# Designing a minibinder for a Lactobacillaceae phage DNA packaging protein

The site on this Lactobacillaceae phage DNA packaging protein posed a mixed chemical problem. A tryptophan and several aliphatic side chains lay among acidic and polar groups, so a binder had to cover greasy surface without stranding its polar neighbours. All structures and binding outcomes here were computed, and none was measured.

Target sequence: MADETDELLDDLKLSLRIDGDDDDSLLNRLLSAARSNIVGKVGNNITGFYDHNDEFNWAVMLLASHWYINRSATDDVERYETPIALEDLTLSLKELYLVAERGVDDGQTDSGISI

Starting 70-residue binder: SFSEEYKGLSDEERKEAFRELSREYLRMDDDIDAAIRIAEELAKESDSELAVEYRMMAAMFKKKREKAAQ

A model of the two together, with the target as the first chain:
Amino acid sequence: MADETDELLDDLKLSLRIDGDDDDSLLNRLLSAARSNIVGKVGNNITGFYDHNDEFNWAVMLLASHWYINRSATDDVERYETPIALEDLTLSLKELYLVAERGVDDGQTDSGISI
Amino acid sequence: SFSEEYKGLSDEERKEAFRELSREYLRMDDDIDAAIRIAEELAKESDSELAVEYRMMAAMFKKKREKAAQ
């Protein structure tokens, strides 16, 4: 539900100790970019895999918080190490995704256009 | 217990503790309440970014505990 997104913003702000709403637009953009980044690493062919997924939400918040904390050092972005837990969570998500993918084992619908 | 073993750690030991705790979250092997207390204590002992990461880890364990209580 849309409430999960609002909850994630609130949780991220608590971890960062942010009291106001001045950075909400930036934080939401970072959360959106982090979601796309993690999905790209894990997989995007299983509907609902990321719904109510606490490991995914944790990885997203870690990455968004990392970018937020280091936002003033944009000219050296490649030199900042990713959060340690992000690597472990991404690996765990990938393993879970591969297990789920084997269970589904769905081929894509073949558009089957012969000319 | 985990809490006594985590006091006064070096930076490298704190990073290793973070890896250990994240793996325990993934395995669901241990007492969630103890994991929360350890993460919160490590947040107090850590630098600004690692402190944020430990606070977030504690929040994730709390959420897992809430779901288990349903």

The binder met the target with helices 1 and 3. Each mutant was made from the current lead, initially the starting design, and compared with it. All changes were in the binder.

## E49D

Binder E49 hydrogen-bonded to target H66 and N70 and lay against I69. The predicted verdict on E49D was an impaired binder. D49 lost both hydrogen bonds and only grazed I69, probably because aspartate holds the same charge on too short an arm.

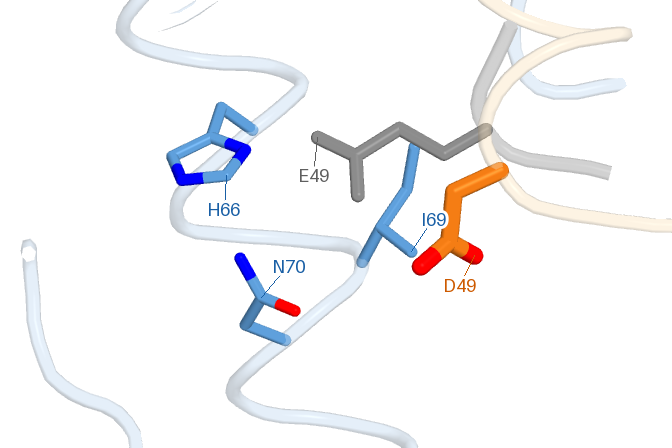
E49D beside target H66, I69 and N70, with the old side chain gray, the new one orange and target residues blue. Dashes in these pictures mark polar contacts in a single prediction; some don't hold up in repeat predictions, and the text doesn't count them.

## R19V, M56Y and M60D

Binder R19 touched target I84, M56 nestled among target S15, W58, M61 and L62, and M60 met target D54 and W58. The mutant was expected to bind far less avidly than the current lead. No reliable complex emerged. A rigid tyrosine may have crowded the methionine's niche, or the new aspartate may have repelled target D54.

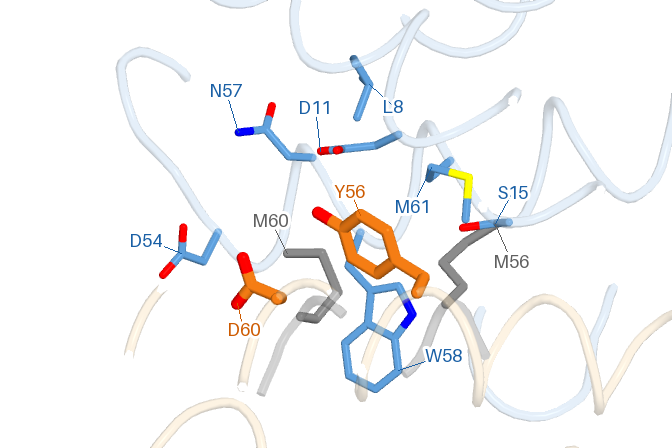
M56Y and M60D near target S15, D54, W58 and M61.

## Y25W, L26Y and V52K

Binder Y25 rested on target W58, L26 on target E55, L89 and S92, and V52 on target S15, L16 and I69. Together, the changes severely impaired predicted binding. The model could not place the mutant with confidence. Two enlarged side chains and a charge at a largely nonpolar contact were all plausible causes.

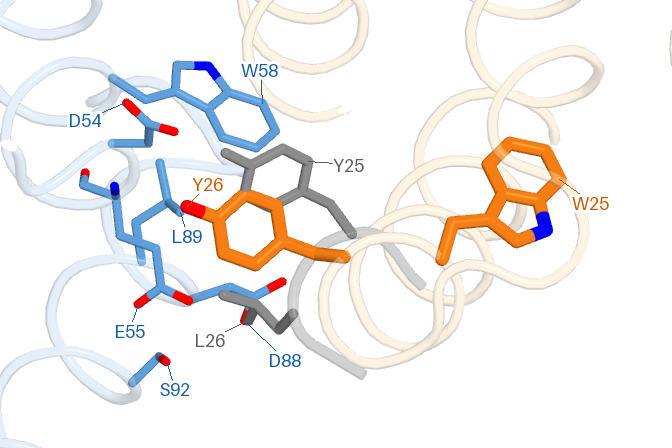
L26Y and Y25W, laid onto the earlier design's pose, near target E55, W58, L89 and S92.

## R23P, L26V and K67G

Binder R23 brushed target D88, L26 contacted target E55, L89 and S92, and K67 formed a salt bridge with target D54. Computed recognition was poorer than in the current lead. The pose was uncertain, but proline and glycine tend to destabilize helices, and valine has less reach than leucine.

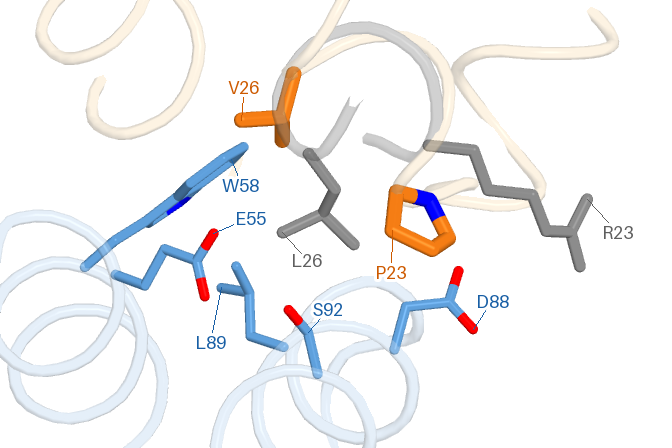
L26V and R23P, laid onto the earlier design's pose, near target E55, D88, L89 and S92.

## F18Y, E49L and R55G

Binder F18 lay on target I84 and A85, E49 bonded to target H66 and N70, and R55 bonded to the target S15 backbone beside R17. The prediction was an impaired binder. No dependable pose was found. Neither leucine nor glycine could supply the old side-chain hydrogen bonds, which may have contributed.

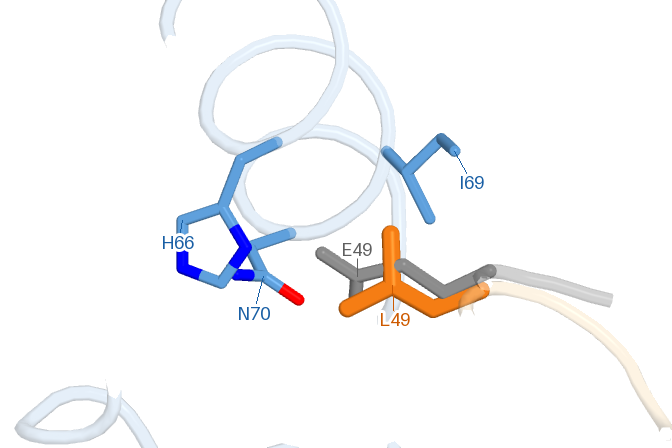
E49L near target H66, I69 and N70.

## F18Y, Y25R and R55D

Binder F18 covered target I84 and A85, Y25 leaned on target W58, and R55 sat by target S15 and R17. This mutant was modelled as binding much less avidly. Its placement was unresolved. Any benefit from an acid near target R17 was apparently outweighed, perhaps by losing the ring against W58.

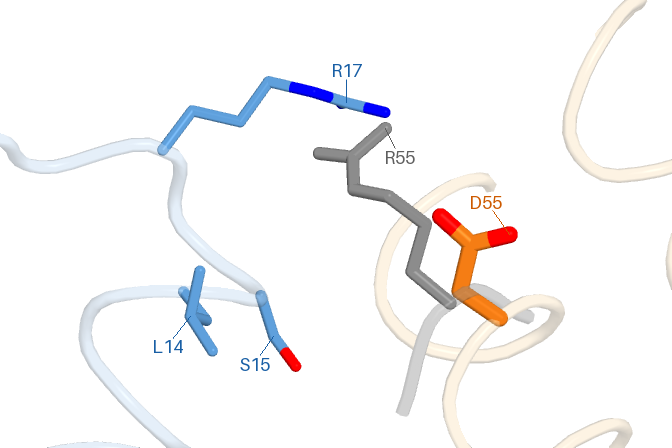
R55D near target L14, S15 and R17.

## R19L, K63V and K67M

Binder R19 contacted target I84, while K63 made salt bridges with target E7 and D11, and K67 with target D54. These changes sharply weakened predicted binding. No trustworthy pose remained. Removing three positive charges facing an acidic target was a likely cause, though none was tested alone.

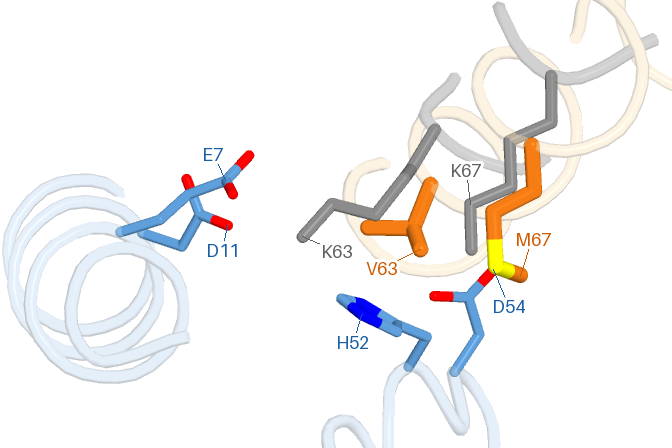
K63V and K67M, laid onto the earlier design's pose, near target E7, D11 and D54.

## F18V

Binder F18 pressed against target I84 and A85. With F18V, predicted recognition improved, and the mutant became the current lead. V18 kept both contacts, while binder E53 gained packing on target I84 and hydrogen bonds to the I84 and A85 backbone. The smaller side chain probably let this target segment settle against the glutamate.

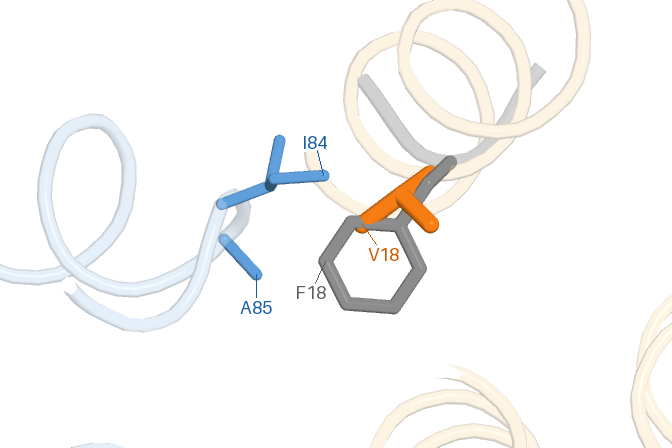
F18V beside target I84 and A85.

## L50V, E53Q and K63R

Binder L50 skimmed target I84, E53 held the target I84 and A85 backbone, and K63 paired with target D11. The computed verdict was a greatly impaired binder. Without a credible pose, the cause was unclear, although altering the backbone-binding carboxylate was a candidate.

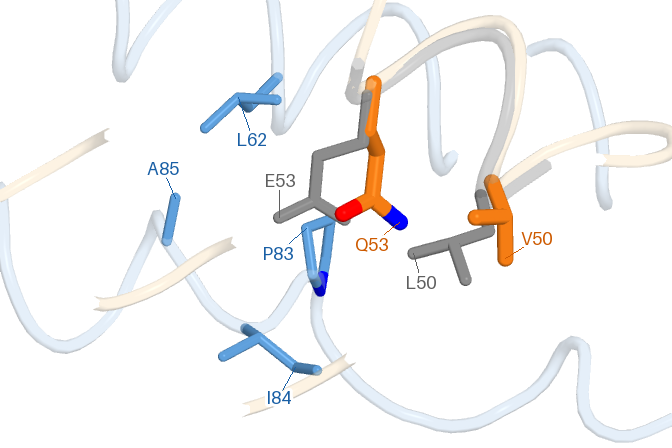
E53Q and L50V near target L62, P83, I84 and A85.

## E53Q

Besides its backbone hydrogen bonds, binder E53 touched target L62, P83 and I84. Alone, E53Q was expected to bind less avidly than the current lead. Q53 stayed against L62 and P83 but lost I84 and both bonds. Backbone NH groups near the start of a helix favor a carboxylate, which probably explained why a similarly sized amide fell short.

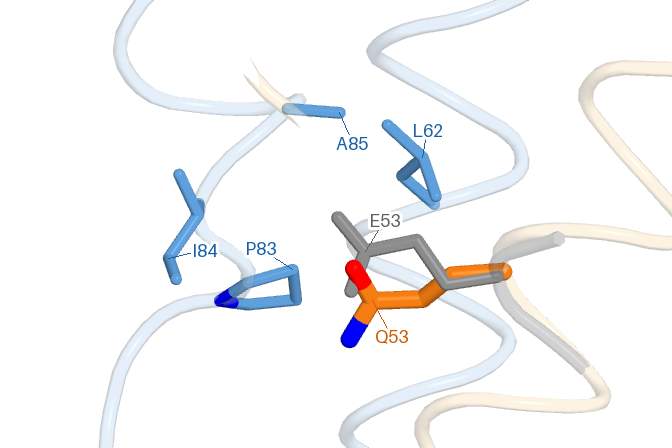
E53Q beside target L62, P83, I84 and A85.

## V18E, E49H and M60Y

Binder V18 touched target I84 and A85, E49 engaged target H66, N70, I69 and Y80, and M60 lay on target D54 and W58. The combination badly impaired modelled binding. It gave no convincing pose. A charge against nonpolar I84 may have been costly, as may either new ring.

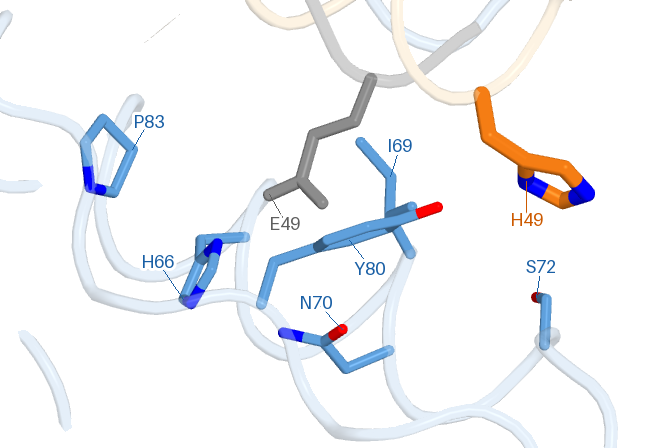
E49H near target H66, I69, N70 and Y80.

## S3A, S22V and Y54F

Binder S22 touched target A85 and hydrogen-bonded to target D88, whereas binder S3 and Y54 had no lasting target contact. Predicted recognition improved, and all three changes entered the current lead. V22 packed against target W58, A85 and L89, though the hydrogen bond went and binder L26 left target D88. Added nonpolar burial was the likeliest reason, but A3 and F54, still away from the target, could have helped through the fold.

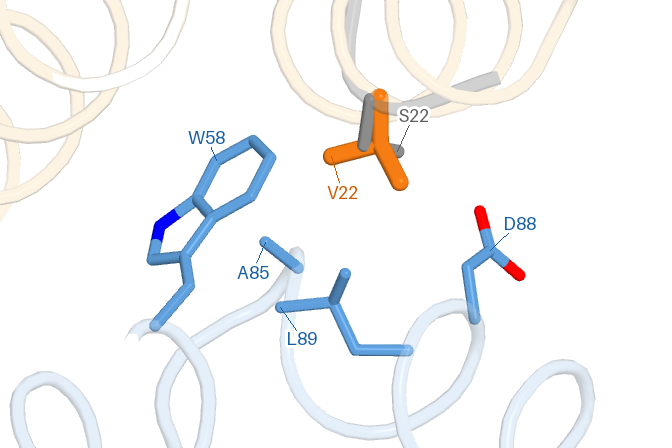
S22V among target W58, A85, D88 and L89.

## Y25L, V52A and M56I

Binder Y25 and M56 both contacted target W58, and V52 sat against target S15, L16 and I69. The forecast was a much poorer binder. L25 and I56 both lost W58, A52 only brushed its neighbours, and binder V18, R19 and L26 each shed a contact. New contacts from binder M60 to target M61 and binder F61 to target W58 apparently could not offset the looser packing.

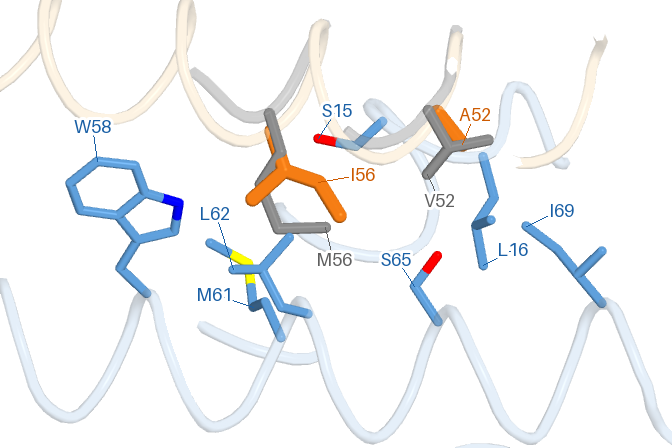
M56I and V52A among target S15, L16, W58, M61, L62 and I69.

## R55F

Binder R55 hydrogen-bonded to the target S15 backbone and lay against the like-charged target R17. R55F was expected to bind about as well as the current lead and was not kept. F55 packed on target L14 and S15, while binder V52 lost S15. New packing and relief from repulsion may have balanced the lost interactions.

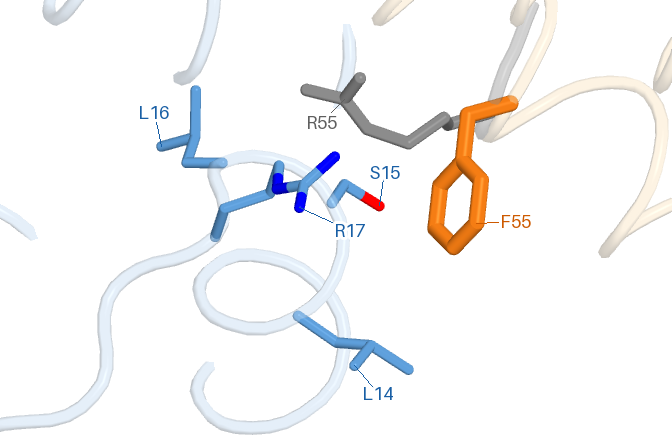
R55F beside target L14, S15, L16 and R17.

## V22R, L50M and R55N

Binder V22 sat among target W58, A85 and L89, L50 grazed target I84, and R55 met target S15 and R17. These changes greatly reduced predicted binding. R22 touched target D88 and L89 but lost W58 and A85. M50 made no stable contact, N55 only skimmed R17, and binder L26 left target S92. Arginine probably fitted the nonpolar hollow poorly, though its effect was not isolated.

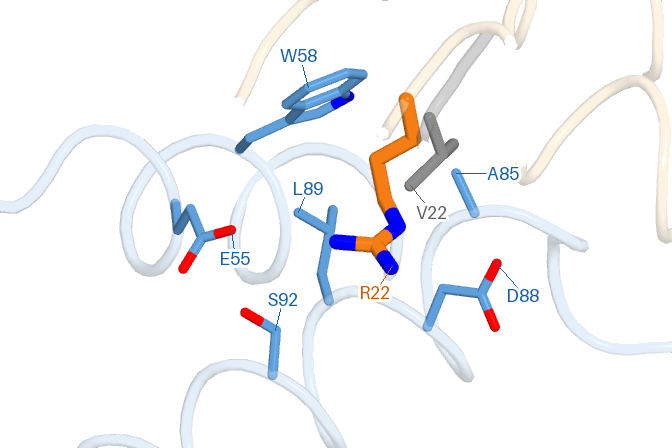
V22R near target W58, A85, D88 and L89.

## K15Q, E16Q and A68L

Binder K15 lay on target I84, while binder E16 and A68 made no persistent target contact. Computed recognition improved, and all three changes were kept. Q15 reached target Y80 as well as I84, and binder R23 packed on target D88, although binder E49 lost its bond to target N70. Q16 and L68 stayed clear of the target. The wider contact at Q15 may have helped, but the credit could not be divided.

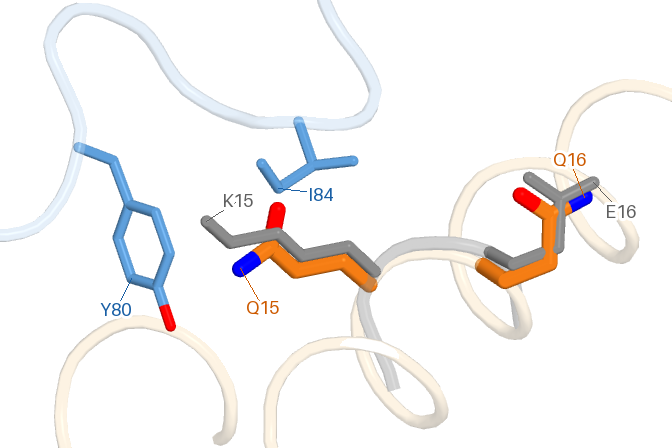
K15Q and E16Q near target Y80 and I84.

## The final design

The last mutant was the best overall, carrying S3A, K15Q, E16Q, F18V, S22V, Y54F and A68L. It was predicted to bind far better than the start, with a confidently modelled interface.

Final sequence: SFAEEYKGLSDEERQQAVRELVREYLRMDDDIDAAIRIAEELAKESDSELAVEFRMMAAMFKKKREKLAQ

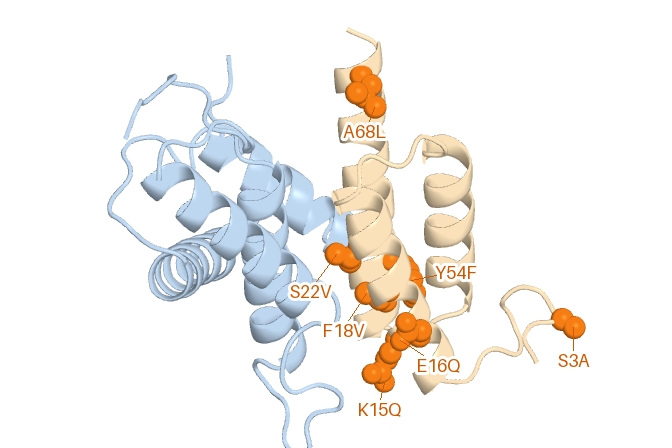
The final complex, with the target pale blue, the binder pale orange and side chains that differ from the start as orange spheres.

## What the target wants

The predictions favored a nonpolar core around target W58, built from binder V22, Y25, M56, M57 and M60, with L26 and V52 on its flanks. They preferred compact valine at binder 18 against target I84 and A85. Single changes supported glutamate at binder 49, for its reach toward target H66, and at binder 53, for the target I84 and A85 backbone. Binder 55 accepted arginine or phenylalanine.

At the rim, the best model placed binder Q15 against target Y80 and paired binder R23 and K67 with target D88 and D54. On the weaker evidence of combined changes, the predictions argued against charges at binder 18, 22, 52 or 60, resizing core side chains, stripping the basic rim, and putting proline or glycine in the contact helices.